A nanobody against ATP synthase subunit delta

The surface that this nanobody covered on ATP synthase subunit delta from Silvanigrellales consisted mainly of helices and an adjoining loop. It presented a mixture of aliphatic, polar and charged side chains, with a methionine in the loop.

The target sequence was: MKKFSGSLARRYGTALFECAVEASNKVDSSIFDNFVEISSALLVQCDKNMTSYFANPTLSFEEKIKLLDEILNKILMGSKISSEFREFLKIVIANHRFSELTSILKYFLAKADEYRGITRAKIVSAKKLEESSVTDFSDALHNVLNKKVLLETEIDESLRSGFIIKIGNTNVDASLRSRLLNLKESLS

The starting binder was: QVQLVESGGGLVQAGGSLRLSCGASGTGIRIIAMGWYRQASGKQRELVASILLSGNTYYADSVKGRFTISRDNAKNTVYLQMNSLKPEDTAVYYCKAIAQLGDYGGLYWGQGTQVTVSS

A model of the two together, with the target as the first chain:
């Protein structure tokens, strides 16, 4: 597990998670989904240029919020922006923690996965897997884990052949390994 | 990489209907948001409709009540049902997606599909 820059990222991520749960309980469950969607979209958009802009001391807080709103509008494509999430981001900017945003959001999304019973898995292979193979792996993981599985793929050309399967921080049990090995051989 | 392929454009008479499709390549792709934009000749590209992973939708005022956006997560496909078409709807329609595949992701555009509405 990659360490992020400190306990501040964990504290902010926990605060975001608690905010999402509280808002979801007070209004409706779709607010939690909104937090997850915004977090995921921001991770896609967040780069060094964006981080540098928010770190610029010559820009006023109001100028930074105007840019934040433009980014959020682009991400949501005209859909409404959760006011609770937006206020959280303003706090991150006001406290000069925008450089930690990626770590904060990754921490939040990990807690959100646990809360919703979602397991993330990654397949690392020597060559790009066919879509049918990825579907077969996803189905096998779902059947064995009896959980929603979000499957990611990665190419590592240093592998001679075969694949590596990573499932969160948990050990792969013998049942899962056997089913995946059988699937691999059937696809060879 | 994520690739978007539009289809369903064509020539139709005013009052007619068309259904546009935008398919995203790759099993395991997570589509966070998808939207349709259009660009008429000599004009800026404008947002027409969008749909989020949650199902929340947006429609430009010029198309409300006539256009319906929907998605099929199993096929990674988004549809735009266009009814009661007007000559003013003539444009190239582009699909845009915010998508994630593992640690990879970004904003992606399709190549566009022409919609022509004759009077």
């Amino acid at each position: 597990m990659k360490k992020f820059s400190g306990s501040l990222a964990r504290r902010y991520g926990t605060a975001l998670f608690e905010c999402a749960v509280e808002a979801s309980n007070k209004v409706d469950s779709s607010i939690f989904d909104n937090f997850v969607e915004i977090s995921s979209a921001l991770l896609v958009q967040c780069d060094k240029n964006m981080t540098s802009y928010f770190a610029n001391p010559t820009l006023s807080f109001e100028e930074k919020i105007k840019l934040l709103d433009e980014i959020l509008n682009k991400i949501l494509m005209g859909s409404k922006i959760s006011s609770e999430f937006r206020e959280f981001l303003k706090i991150v900017i006001a406290n000069h923690r925008f450089s930690e945003l990626t770590s904060i959001l990754k921490y939040f999304l990990a807690k959100a996965d646990e809360y919703r019973g979602i397991t993330r898995a990654k397949i690392v292979s020597a060559k790009k897997l066919e879509e049918s193979s990825v579907t077969d792996f996803s189905d096998a993981l779902h059947n064995v884990l009896n959980k929603k599985v979000l499957l990611e793929t990665e190419i590592d050309e240093s592998l001679r052949s075969g694949f590596i399967i990573k499932i969160g921080n948990t050990n792969v049990d013998a049942s899962l390994r056997s089913r995946l090995l059988n699937l691999k051989e059937s696809l060879s | 990489q994520v690739q978007l392929v539009e289809s369903g454009g064509g020539l139709v008479q005013a009052g007619g209907s068309l259904r546009l499709s935008c398919g995203a390549s790759g099993t395991g792709i997570r589509i966070i948001a998808m939207g349709w934009y259009r660009q008429a000749s000599g004009k800026q590209r404008e947002l027409v409709a969008s749909i989020l992973l949650s199902g929340n939708t947006y429609y430009a005022d010029s198309v409300k009540g006539r256009f319906t956006i929907s998605r099929d997560n199993a096929k990674n496909t988004v549809y735009l049902q266009m009814n009661s078409l007007k000559p003013e709807d003539t444009a190239v329609y582009y699909c845009k997606a915010i998508a994630q595949l593992g640690d990879y992701g970004g904003l992606y555009w399709g190549q566009g599909t022409q919609v022509t509405v004759s009077s």

Residues are numbered sequentially along each chain, not by an antibody scheme. All structures and outcomes here came from computational prediction, and none was measured in an assay.

In the starting model, the binder's L47, S50, K96 and I98 gathered around target M77, while its L53 and S54, in CDR2, hydrogen bonded to target E37. Binder R30 lay near the like charges of target R116 and R120. Each round mutated the current lead, meaning the best design up to that point, and was judged against it.

In round 1, the binder bearing G35K in CDR1 was predicted to underperform the starting design. The glycine had only grazed target M77, and with lysine there the binder could not be placed with confidence. A long, charged side chain may have found no room at this position, and glycine stayed.

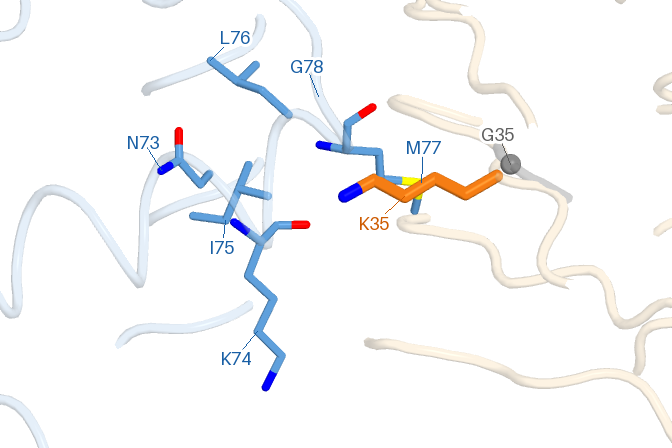
G35K, laid onto the earlier pose beside target N73 to G78, with the old side chain in gray, the new one in orange and target residues in blue. Dashes in these pictures mark polar contacts in a single prediction; a bond that most other predictions lack is treated as absent in the text.

In round 2, when the binder carried A97L in CDR3, its predicted affinity held steady. Alanine and leucine alike made only glancing contact with target M77, so the extra hydrocarbon apparently added nothing to the interface. Alanine was retained.

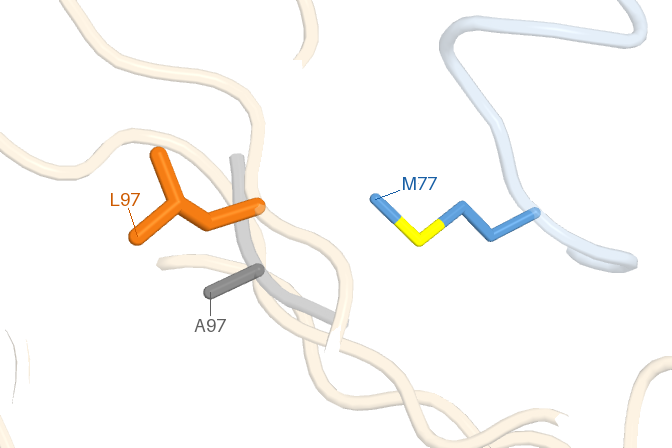
A97L, shown with target M77.

Under K96Y, the CDR3 mutation of round 3, modelled binding was worse. The lysine had rested against target M77, as the methylene groups of a lysine can against a nonpolar neighbour. The tyrosine variant had no reliable pose, perhaps because a rigid ring could not follow the path of the flexible chain. The mutation was dropped.

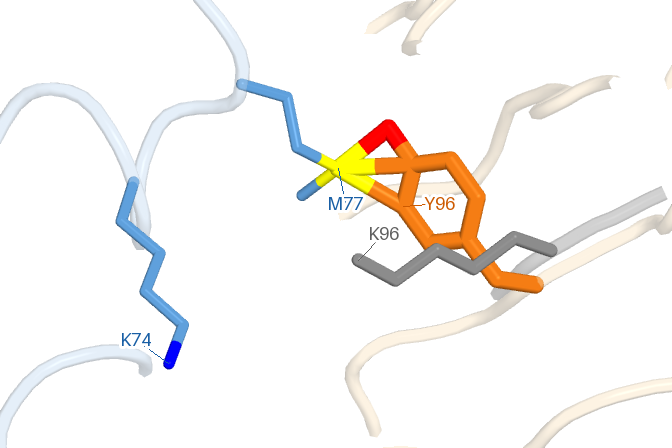
K96Y, shown with target K74 and M77.

The A97P variant of round 4 had lower predicted affinity than the current lead. The alanine had made little contact with target M77, yet replacing it left the binder's placement uncertain. Since leucine had been tolerated, a plausible cause lay in the backbone, which proline constrains and deprives of an amide hydrogen. The starting design remained the lead.

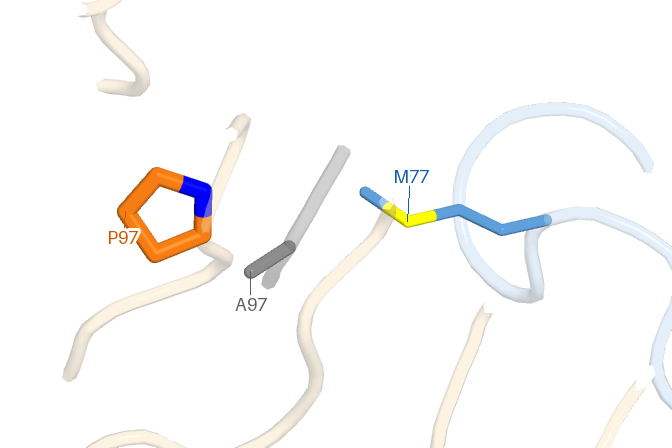
A97P, shown with target M77.

Once I98L was made in CDR3, in round 5, the binder was predicted to bind better. Isoleucine had lain against target I75 and M77, whereas leucine kept I75 and reached the helical residues A41 and V44. Binder I32 shifted from target S40 to V44, binder Q100 also met V44, and binder L53 lost its packing against target E37. Leucine has the same size as isoleucine but branches one carbon farther from the backbone, so the gain probably reflected a better match of shape to this nonpolar patch. The variant became the current lead.

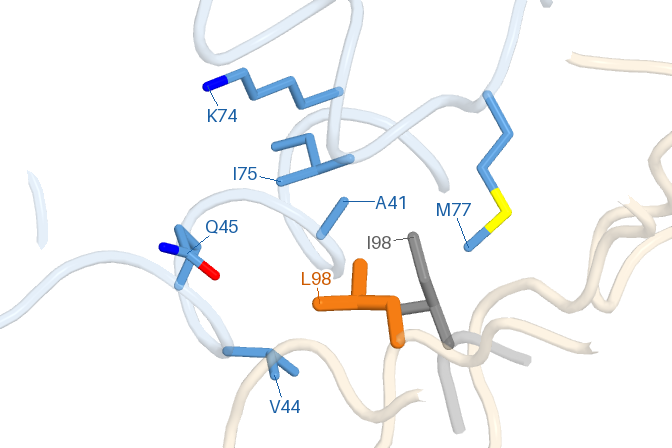
I98L, shown with target A41, V44, Q45, K74, I75 and M77.

In round 6, the binder bearing G35S fell far short of the current lead in the predictions. Where glycine had skimmed target M77, serine gave no trustworthy model of the complex. That so small an addition was costly suggested either a very tight space or a backbone conformation suited to glycine. The lead was unchanged.

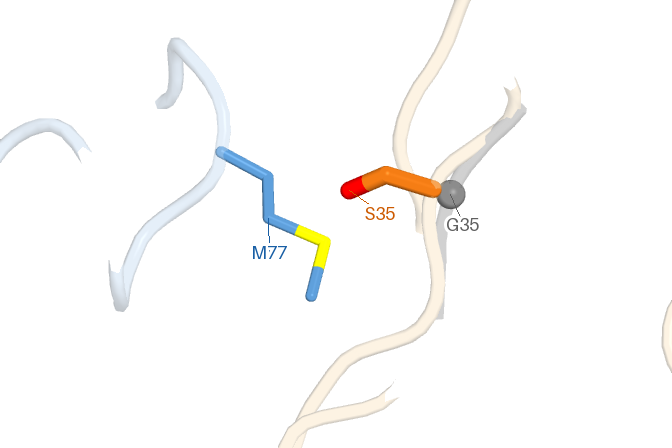
G35S, laid onto the earlier pose beside target M77.

When the binder carried both K96D and L98E, in round 7, its predicted affinity fell sharply. In the lead, binder K96 lay against target M77 and hydrogen bonded to the backbone of target K74, while binder L98 covered target A41, V44 and I75. The double mutant could not be positioned reliably. Carboxylates are costly to bury against nonpolar groups, and an aspartate side chain cannot donate a hydrogen bond as lysine does. Either mutation could therefore have been responsible, and both were discarded.

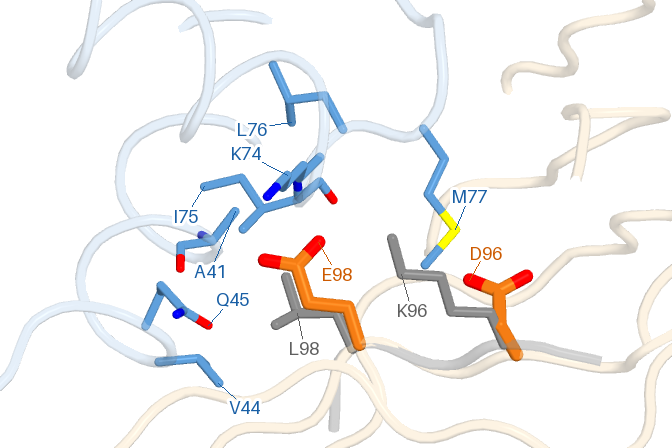
K96D and L98E, laid onto the earlier pose beside target A41, V44, Q45 and K74 to M77.

Under L53N in CDR2, in round 8, computed binding was essentially unaffected. The leucine by now only brushed target E37, and asparagine did no more. The hydrophobic side chain thus seemed dispensable, but the amide found no hydrogen bond to the target, and the mutation was not kept.

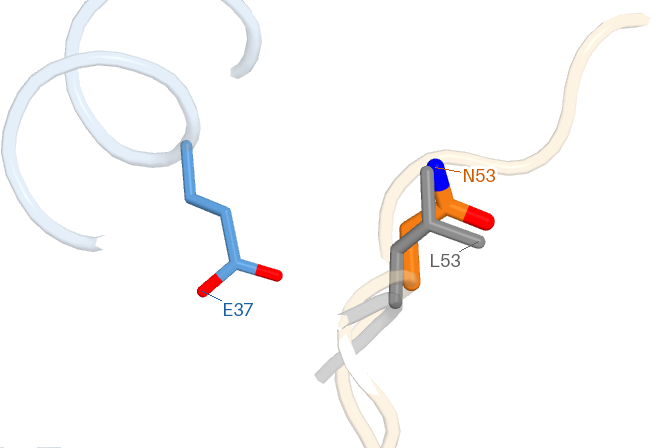
L53N, shown with target E37.

For the L52T variant of round 9, also in CDR2, predicted affinity was similar to that of the current lead. Leucine had touched target E37 and S79, while threonine gave up S79 and added a hydrogen bond to E37. Nearby packing was reshuffled, with binder L98 gaining target Q45, binder I32 returning from target V44 to S40, and binder A33 losing target M77. The gains and losses may have cancelled, and leucine stayed.

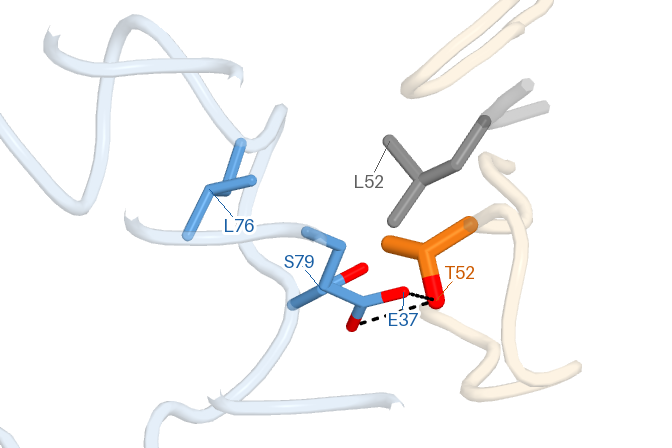
L52T, shown with target E37, L76 and S79.

With R30Y in CDR1 and L53S in CDR2 made together, in round 10, the binder was expected to bind better. Binder R30 had sat close to target R120, and the neutral tyrosine, which lightly touched target S40, removed that pairing of like charges. Serine at position 53 hydrogen bonded to target E37 through both its backbone and its hydroxyl, where leucine had scarcely made contact. Binder I32 also exchanged target V44 for E37 and S40, binder T27 moved from target K128 to V134, and binder K96 lost its hydrogen bond to target K74. Relief of repulsion and better bonding to the carboxylate were both plausible causes, but neither mutation was tested alone. Both passed into the new lead.

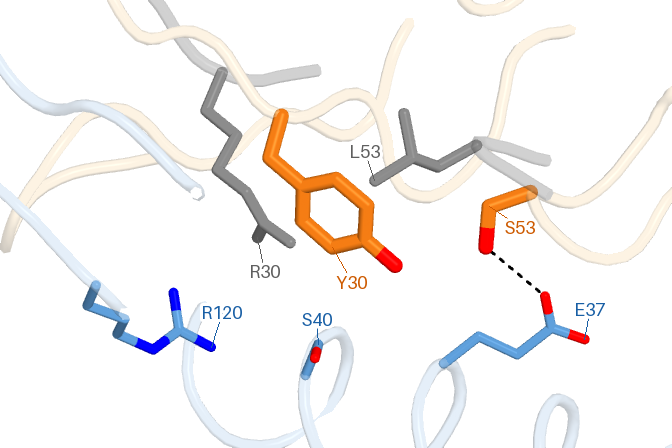
R30Y and L53S, shown with target E37, S40 and R120.

In round 11, the binder bearing G35L was predicted to trail the current lead by a wide margin. Glycine's faint contact with target M77 gave way to a complex with no dependable pose. Charged, small polar and now hydrophobic replacements had all fared worse, which pointed to a need for glycine itself, possibly for the binder's own structure. The mutation was set aside.

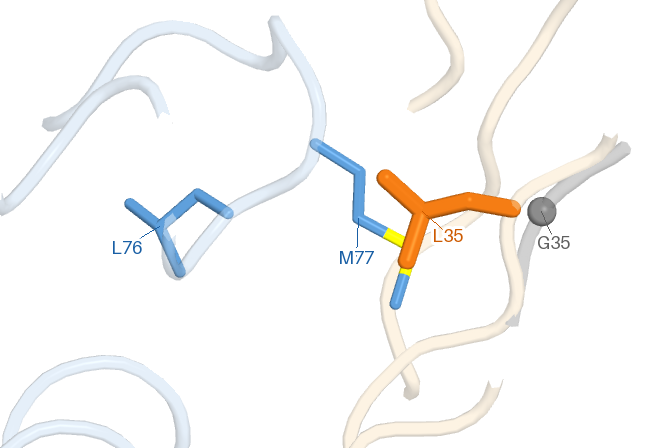
G35L, laid onto the earlier pose beside target L76 and M77.

When the binder carried A33V in CDR1, in round 12, its predicted affinity rose. Alanine had reached only target M77, whereas valine met both L76 and M77. Its two extra methyl groups probably filled space beside these nonpolar residues. The improvement came even though binder D103 now lay near the like charge of target E152, and valine was carried forward.

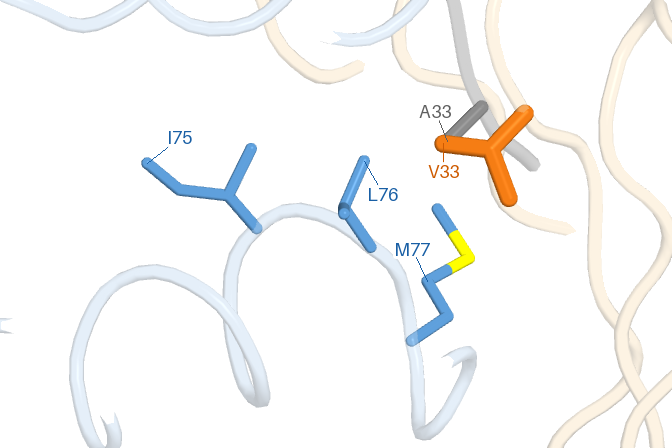
A33V, shown with target I75, L76 and M77.

Under L52K, in round 13, modelled binding was far worse. Leucine had fitted against target E37, L76 and S79. Lysine kept E37 and S79 and even formed a salt bridge with the glutamate, but it lost L76, and binder I32 no longer reached target E37. Since threonine had been tolerated earlier without touching L76, lost packing seemed an incomplete explanation. The cost of stripping water from a charged amine may have exceeded what the salt bridge returned. Leucine was retained.

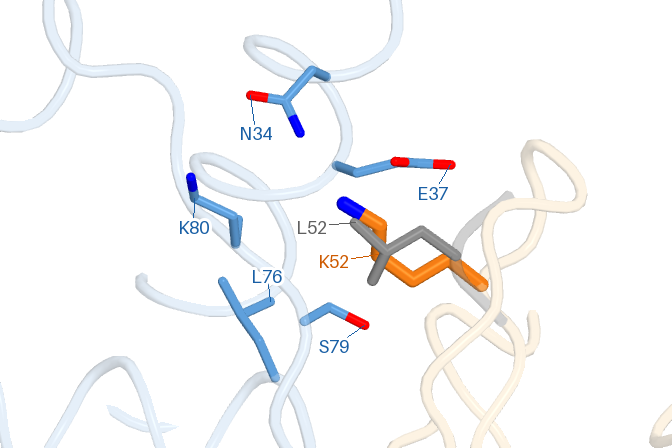
L52K, shown with target N34, E37, L76, S79 and K80.

The Y104G variant of round 14 had about the same predicted affinity as the current lead. This CDR3 tyrosine had no consistent contact with the target, and glycine merely grazed target V44. The ring apparently contributed little to recognition, and the lead stood.

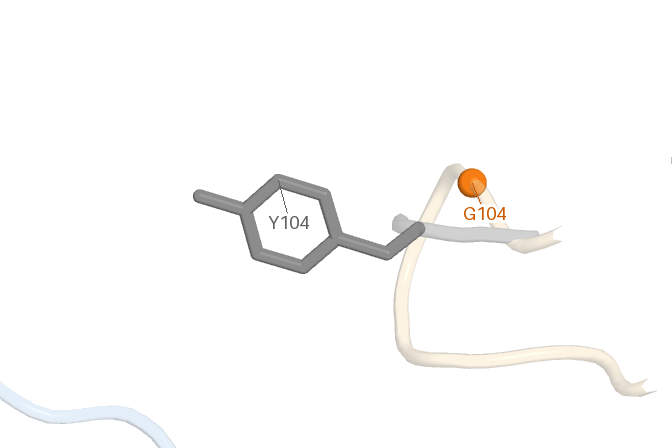
Y104G, with the old binder laid onto the new pose and no target residue near enough to be drawn.

With Q100K made in CDR3, in round 15, the binder was predicted to bind about equally well. Glutamine had leaned on target V44, while lysine found no lasting partner. That contact seemed to be of little value, perhaps because binder L98 already covered the same valine. Glutamine was kept.

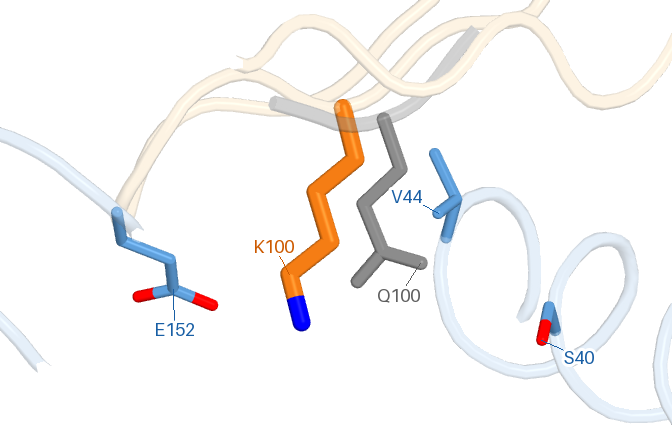
Q100K, shown with target S40, V44 and E152.

The best design overall was the lead from round 12, which combined R30Y, A33V, L53S and I98L. It was predicted to bind far better than the starting nanobody, although its interface was modelled with only moderate confidence.

Its sequence was: QVQLVESGGGLVQAGGSLRLSCGASGTGIYIIVMGWYRQASGKQRELVASILSSGNTYYADSVKGRFTISRDNAKNTVYLQMNSLKPEDTAVYYCKALAQLGDYGGLYWGQGTQVTVSS

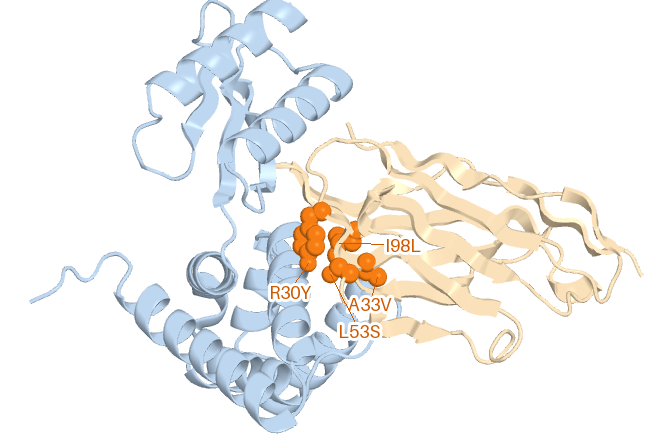
The whole final complex, with the target in pale blue, the binder in pale orange and the side chains changed by R30Y, A33V, L53S and I98L as orange spheres.

Against this target, the predictions favored well-fitted nonpolar packing next to a cluster of neutral hydrogen bond donors. Target M77 was surrounded by binder V33, L47, S50 and the flexible chain of K96, with valine at position 33 extending to target L76. Leucine at binder position 98 suited the helix bearing target A41, V44 and Q45. Target E37 was met by serines at binder positions 53 and 54, beside an uncharged leucine or threonine at 52. A neutral residue at binder position 30 was also favored, though only as tested together with serine at 53.

The predictions disfavored every replacement tried for binder G35, as well as proline at 97, tyrosine at 96, a pair of acids at 96 and 98, and lysine at 52 despite its salt bridge. Binder positions 100 and 104 appeared to carry little of the interface, and the mutations tried there left predicted binding much as it was.